The target is subunit F of ATP synthase from Tissierellales, or possibly one domain of it: MISFAISRNRDVLRGLRLSGIDGVFCKDKNDLKTNFLETKEKKNIGLIILTEPDFNEIEEEVTKVKIKNSLPLIVTIPGINGLEDKNFILKYIKDSIGLKI

The starting binder is a nanobody (VHH) of 120 residues: EVQLLESGGGEVQPGGSLRLSCAASGFTVSNYYMSWYRQAPGKQREWVSVITKRGKTGYAESVKGRFTISRDNAKNTLYLQMSSLRAEDTAVYYCARSRMDPFEFIVLSWGQGTLVTVKP

The two are predicted to dock like this:
Amino acid sequence: MISFAISRNRDVLRGLRLSGIDGVFCKDKNDLKTNFLETKEKKNIGLIILTEPDFNEIEEEVTKVKIKNSLPLIVTIPGINGLEDKNFILKYIKDSIGLKI
Amino acid sequence: EVQLLESGGGEVQPGGSLRLSCAASGFTVSNYYMSWYRQAPGKQREWVSVITKRGKTGYAESVKGRFTISRDNAKNTLYLQMSSLRAEDTAVYYCARSRMDPFEFIVLSWGQGTLVTVKP
């Protein structure tokens, strides 16, 4: 099972990729929604990572998935432009999901 | 003390309408994810609808286009407007107060439920 990021923010995606987390860039809200709906169906993806601004943009779709409390897990991280500490994001994710895994 | 009190259930003919209410006390409804769930006889409780803290709404596919969730923040009350009712909508309907954690959706409180019966 792998983690996958979906975001309109290239800097967040770049930082996550340097930490070993793959992702997809979305140019607008429609791209966000489309990529989220497709990614949630992929069986090899156990965790989807969204920034808080991206979550807020597609809140309806994300909430419907999270209500089921099943895979994939969806974690919302702060919208950070650039990463000063590569371990900050990984620590945040581990702290958010560590009790589940 | 947190309390959720549902009302508005009853018997209705197929194609009919009902409006359910959930009066909340001990918390502010706009600070939480508020939901409707239902449980038909012999079945598991299932999610029906949600209104988020920001006011966005979501619906189970089985009720989309027929049910409308809303809230009145001044009255601290959650509503479910049900229309085009069908026999499969017969269930006890529950109001729920929930929190969205980073990795799960948690129901914190349940109401007592209100029965909706759609006559054959």

The site centres on a helical stretch of the target that presents polar N56, acidic E59 and E60, and then T63, K64, K66 and hydrophobic I67. Loop residue N69, strand residues I74 to T76 and helical S96 extend it. Residues are numbered sequentially along each chain, not by an antibody scheme.

In the starting complex, binder Y33 from CDR1 and T52, R54 and K56 from CDR2 gather around target E59. Binder W47 and V50 lie against target I67, while CDR3 reaches from target T63 and K66 across to V75 and S96. All structures and outcomes here are computed: a prediction of the interface, not an experiment, decides how each variant ranks. Each step alters the current lead, the best design so far, and is compared with it.

The first step is F105Y in CDR3, and predicted binding is improved. The phenylalanine rests on target I67 and makes a backbone hydrogen bond to target N69. The tyrosine gives up that bond but lies against both K66 and I67, and binder P102 gains a backbone-to-backbone hydrogen bond with target T76. The added hydroxyl has no evident partner of its own, so the benefit may come from the way the loop settles against the target strand. Y105 is carried forward.

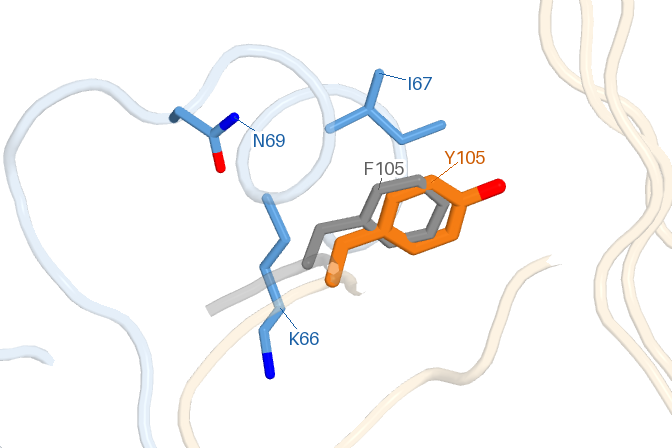
F105Y beside target K66, I67 and N69, with the old side chain in gray, the new one in orange and target residues in blue. In every panel, a dashed line is a polar contact in that particular model; the text goes by what most predictions agree on, which may be fewer bonds.

T52N, in CDR2, scores below the current lead. Asparagine, like threonine, hydrogen bonds to target E59 and packs against it. The losses are nearby, where binder Y33 comes off target T63 and binder V50 comes off target I67. The compact, branched threonine may supply its hydrogen bond in a shape that lets these neighbours stay seated, and it is retained.

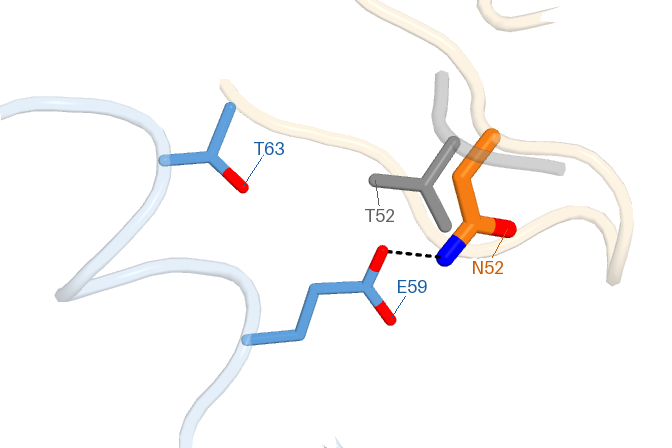
T52N with target E59 and T63.

With T52K at the same position, predicted binding is sharply reduced. A lysine near target E59 might seem to offer a salt bridge in place of threonine's hydrogen bond, but the variant has no reliable pose whose contacts could be examined. One plausible reading is that lysine is too long for a position already touching the glutamate. A complementary charge helps only if there is room for it.

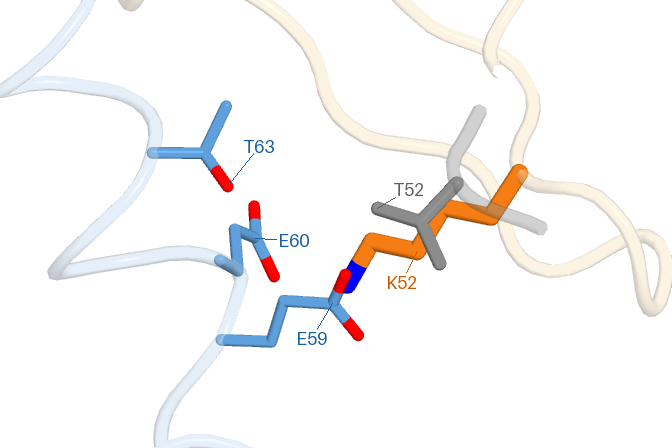
T52K with target E59, E60 and T63.

The CDR2 swap K56R leaves predicted binding essentially unchanged. In the current lead, the lysine only grazes target E59. Arginine packs against target E59 and E60, forms a salt bridge with E60 and hydrogen bonds to the backbone of target N56. These additions bring no clear gain, perhaps because ordering a flexible, charged side chain and removing its water cost about as much as the contacts return. The lead keeps K56.

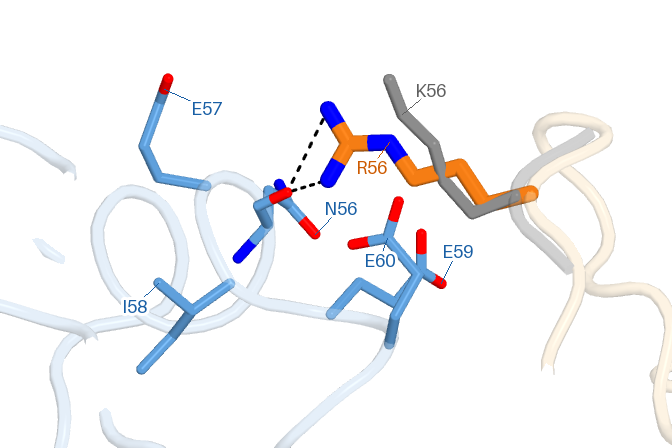
K56R beside the target stretch from N56 to E60.

Two CDR2 swaps, T52Y and R54T, come together, and the modelled interface deteriorates severely. In the lead, T52 hydrogen bonds to target E59, while R54 lies along target N56 and bonds to its side chain and backbone. The variant cannot be placed on the target with confidence. A bulky ring at 52 could crowd the helix, and a short threonine at 54 could fall out of reach of N56, but this step cannot separate the two effects. Neither swap is kept.

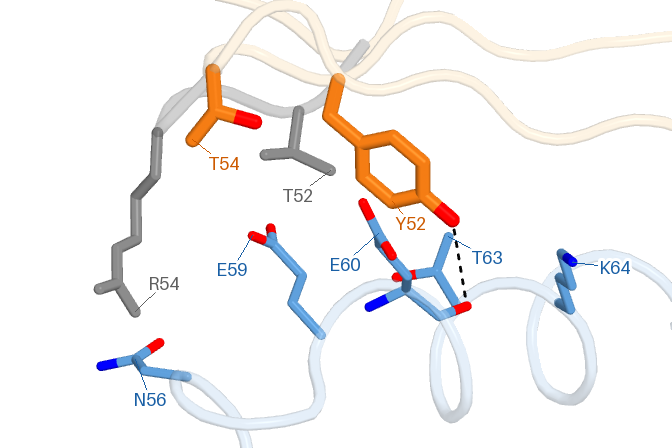
T52Y and R54T with target N56, E59, E60, T63 and K64.

In CDR1, Y33S is predicted to be highly damaging. The tyrosine does two jobs, hydrogen bonding to target E59 and resting against target T63. No dependable pose emerges with serine. It also carries a hydroxyl, but probably holds it too close to the backbone to reach the glutamate, and it has no ring to cover T63. Y33 stays.

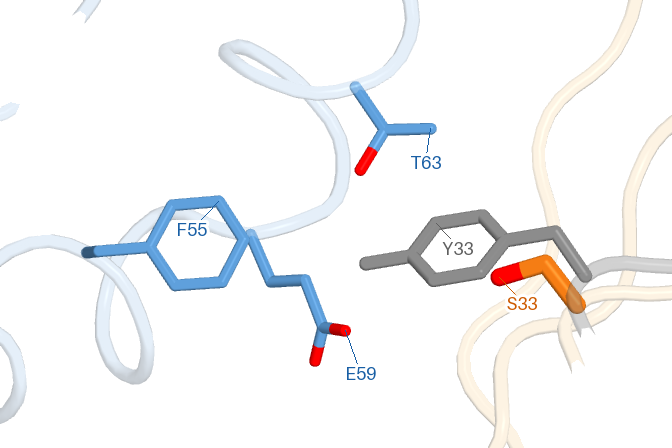
Y33S with target F55, E59 and T63.

The next step pairs D101T with F103E in CDR3, and the variant scores above the current lead. Position 101 keeps its hydrogen bond to target K66, which runs through the backbone and so can survive a change of side chain. At 103, phenylalanine contacts target V75 and S96, whereas glutamate retains only S96. The contacts do not explain the gain. The pair moves a negative charge along the loop and removes a large hydrophobic group, but neither swap can be credited alone. Both enter the lead.

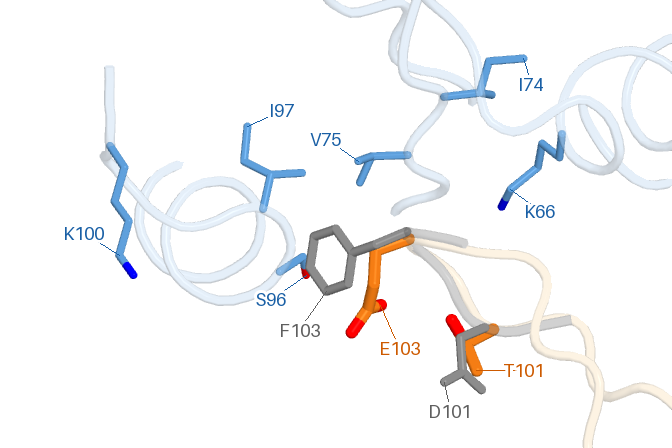
D101T and F103E with target K66, V75, S96 and neighbouring residues.

Y33H is predicted to destabilize the complex greatly. Histidine offers both a ring and hydrogen bonding, yet the variant yields no trustworthy arrangement with the target. Its ring is smaller and its polar atoms sit closer to the backbone. Taken with the serine result, this suggests that touching target T63 while bonding to E59 depends on tyrosine's particular length and shape.

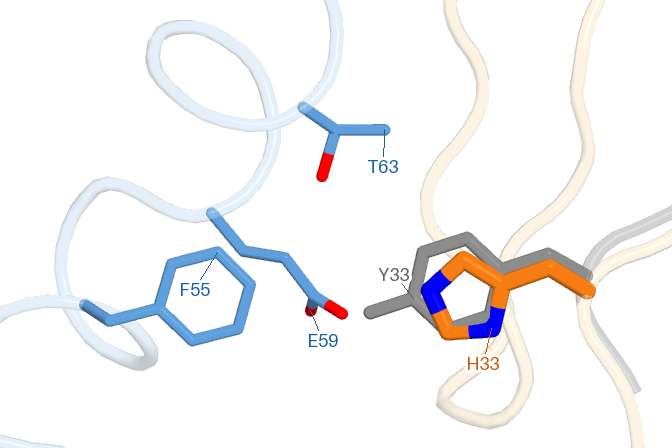
Y33H with target F55, E59 and T63.

With G58A in CDR2, the modelled interface improves. Glycine makes only glancing contact with target E60 and K64. The methyl group of alanine settles against that lysine, and binder K56 now packs against target E60. Lysine has a hydrocarbon stem beneath its charge, so a small nonpolar group can be a good neighbour for it. Alanine may both fill a small gap and make the backbone less flexible. A58 joins the lead.

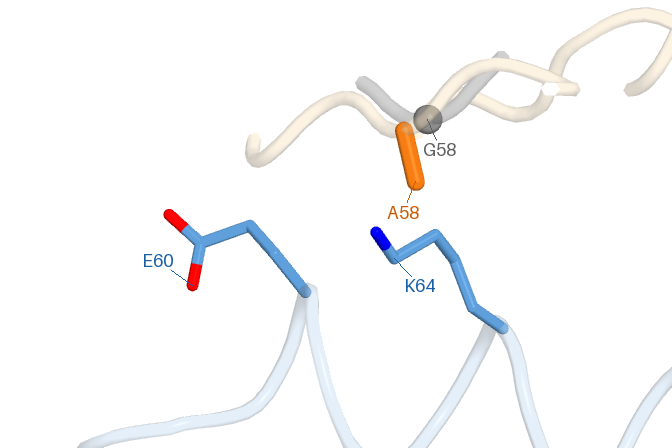
G58A with target E60 and K64.

One position along, Y59E is predicted to be tolerated, with no clear gain or loss. Both the tyrosine and the new binder glutamate merely brush target K64, and no salt bridge forms. Although it adjoins A58, this position seems to hold its side chain too far from the target for the opposite charge to be useful. The lead retains Y59.

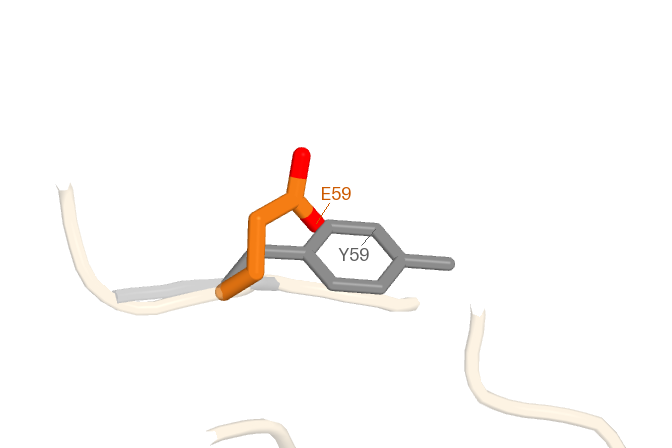
Y59E on the binder, with no target residue close enough to be drawn.

Combining E103L and Y105W in CDR3 reduces predicted binding. In the current lead, E103 both touches target S96 and hydrogen bonds to it, whereas leucine lies against target I97. Tryptophan keeps the contacts of Y105 with target K66 and I67, adds T63 and makes a backbone hydrogen bond to N69. Meanwhile, binder P102 picks up contact with target S96 but loses its backbone bond to T76. The extra packing may come at the cost of the loop's pairing with the strand, though either swap could be responsible. Both are set aside.

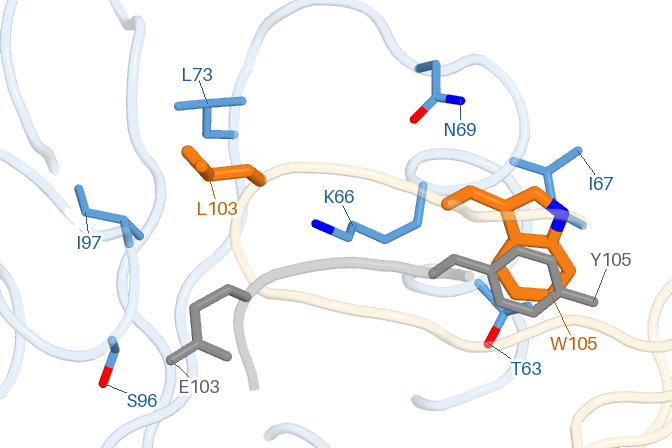
E103L and Y105W with target residues including T63, K66, I67, N69, S96 and I97.

Y59G scores about level with the current lead. Contact between this position and target K64 remains marginal even with the side chain gone. The binder's own K64, a framework residue, no longer sits close to the like charge of target K64, but that relief brings no evident benefit. With tyrosine, glutamate and glycine ranking alike, the side chain at binder position 59 appears to matter little to the interface. The lead is unchanged.

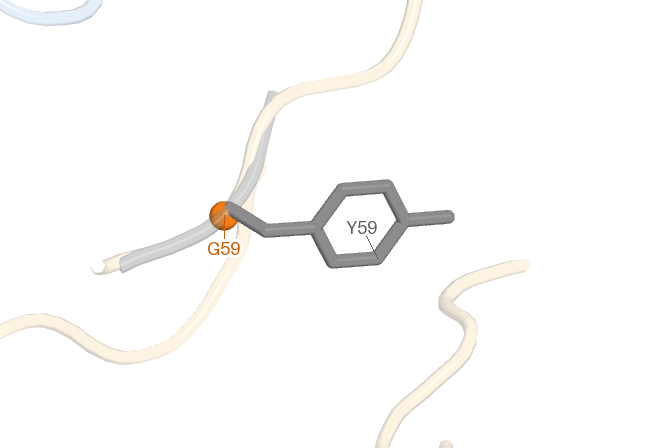
Y59G on the binder, with no target residue near enough to show.

When R54N and A58R are made together in CDR2, the variant scores far below the current lead. Before the swaps, R54 forms a salt bridge with target E59, packs against target N56 and bonds to its backbone, while A58 touches target K64. Afterwards the pose is too uncertain to interpret. Asparagine lacks the charge and reach of R54, and arginine may overfill the space that suits alanine at 58. Either or both could account for the drop, and neither is kept.

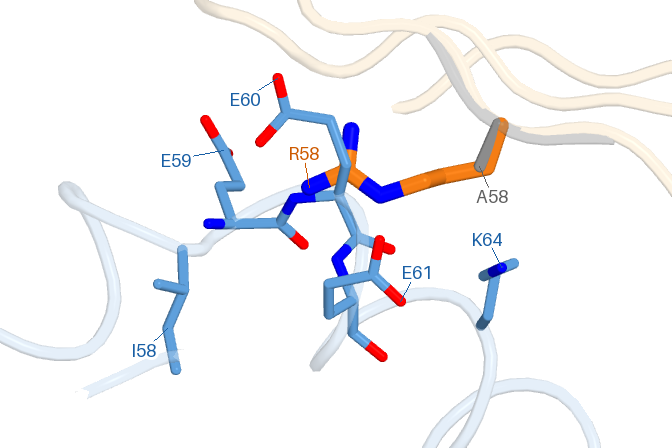
A58R, with the variant laid onto the earlier design's pose, beside target I58 to E61 and K64.

Predicted binding holds roughly steady with E103I in CDR3. The glutamate's hydrogen bond and packing with target S96 give way to faint contacts with target K66, I74 and S96. Neither that bond nor the negative charge therefore seems essential, which cautions against crediting glutamate alone for the gain from D101T and F103E. E103 remains in the lead.

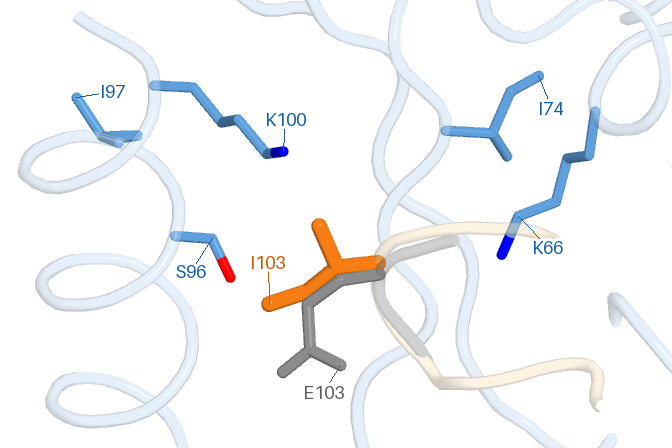
E103I with target K66, I74, S96, I97 and K100.

The neighbouring swap P102G is predicted to destabilize the complex. Glycine makes the same backbone hydrogen bonds to target K66 and T76 as proline, so the contacts do not account for the difference. A likely reason is flexibility: proline's ring restricts the backbone and may hold CDR3 in a suitable shape, whereas glycine allows many competing conformations. P102 is retained.

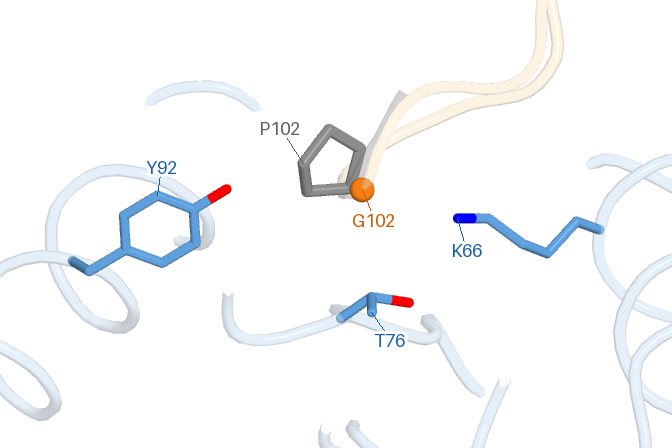
P102G with target K66, T76 and Y92.

Y33W in CDR1, together with T101V in CDR3, is predicted to be severely damaging. The lead uses Y33 against target E59 and T63, and the backbone of T101 against target K66, but the variant offers no credible pose for comparison. Valine is close to threonine in shape, while tryptophan is larger than tyrosine and lacks its hydroxyl. The other swaps at 33 make Y33W the likelier cause, although T101V is not tested alone. Neither is carried forward.

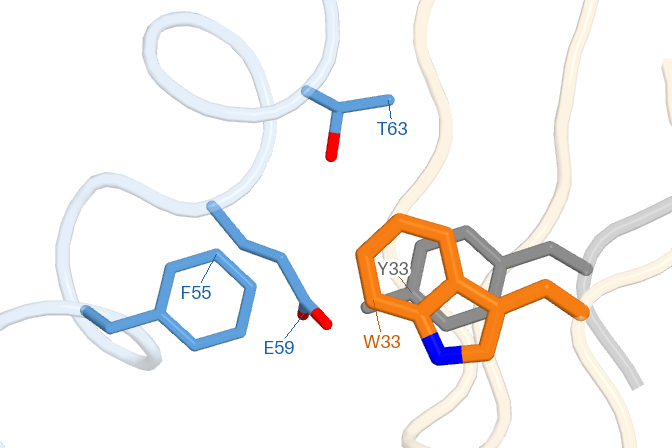
Y33W with target F55, E59 and T63.

The best design of the series carries G58A, D101T, F103E and F105Y: EVQLLESGGGEVQPGGSLRLSCAASGFTVSNYYMSWYRQAPGKQREWVSVITKRGKTAYAESVKGRFTISRDNAKNTLYLQMSSLRAEDTAVYYCARSRMTPEEYIVLSWGQGTLVTVKP

It scores far above the starting nanobody, and its interface is predicted with moderate confidence.

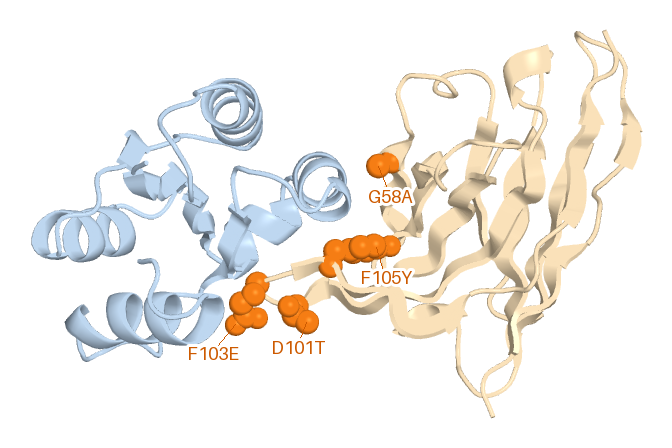
The whole final complex, with the target in pale blue, the binder in pale orange and the side chains that differ from the start as orange spheres.

For this target, the predictions favor a closely fitted polar group of binder residues around target E59. It consists of tyrosine at 33, which also covers target T63, compact threonine at 52, and a long, positive arginine at 54, although R54 is only ever changed alongside another residue. Further along the helix, they favor nonpolar packing against target K64 and I67, with a small alanine at binder position 58. Binder W47, V50 and M100 also pack along this helix, but alternatives to them are untested.

In CDR3, the predictions favor a loop whose backbone bonds to target K66 and T76, with rigid proline at 102 and tyrosine at 105 lying over target K66 and I67. Threonine at 101 and glutamate at 103 are favored as a pair, though 103 also accepts isoleucine. There is similar latitude at binder position 56, where lysine and arginine both serve, and at 59.

The changes to avoid, on these predictions, are replacing Y33, enlarging T52, loosening the loop with glycine at 102, and the combinations R54N with A58R and E103L with Y105W. An added contact or a complementary charge is not enough by itself: the favored side chains appear to be those that fit while leaving the neighbouring interactions in place.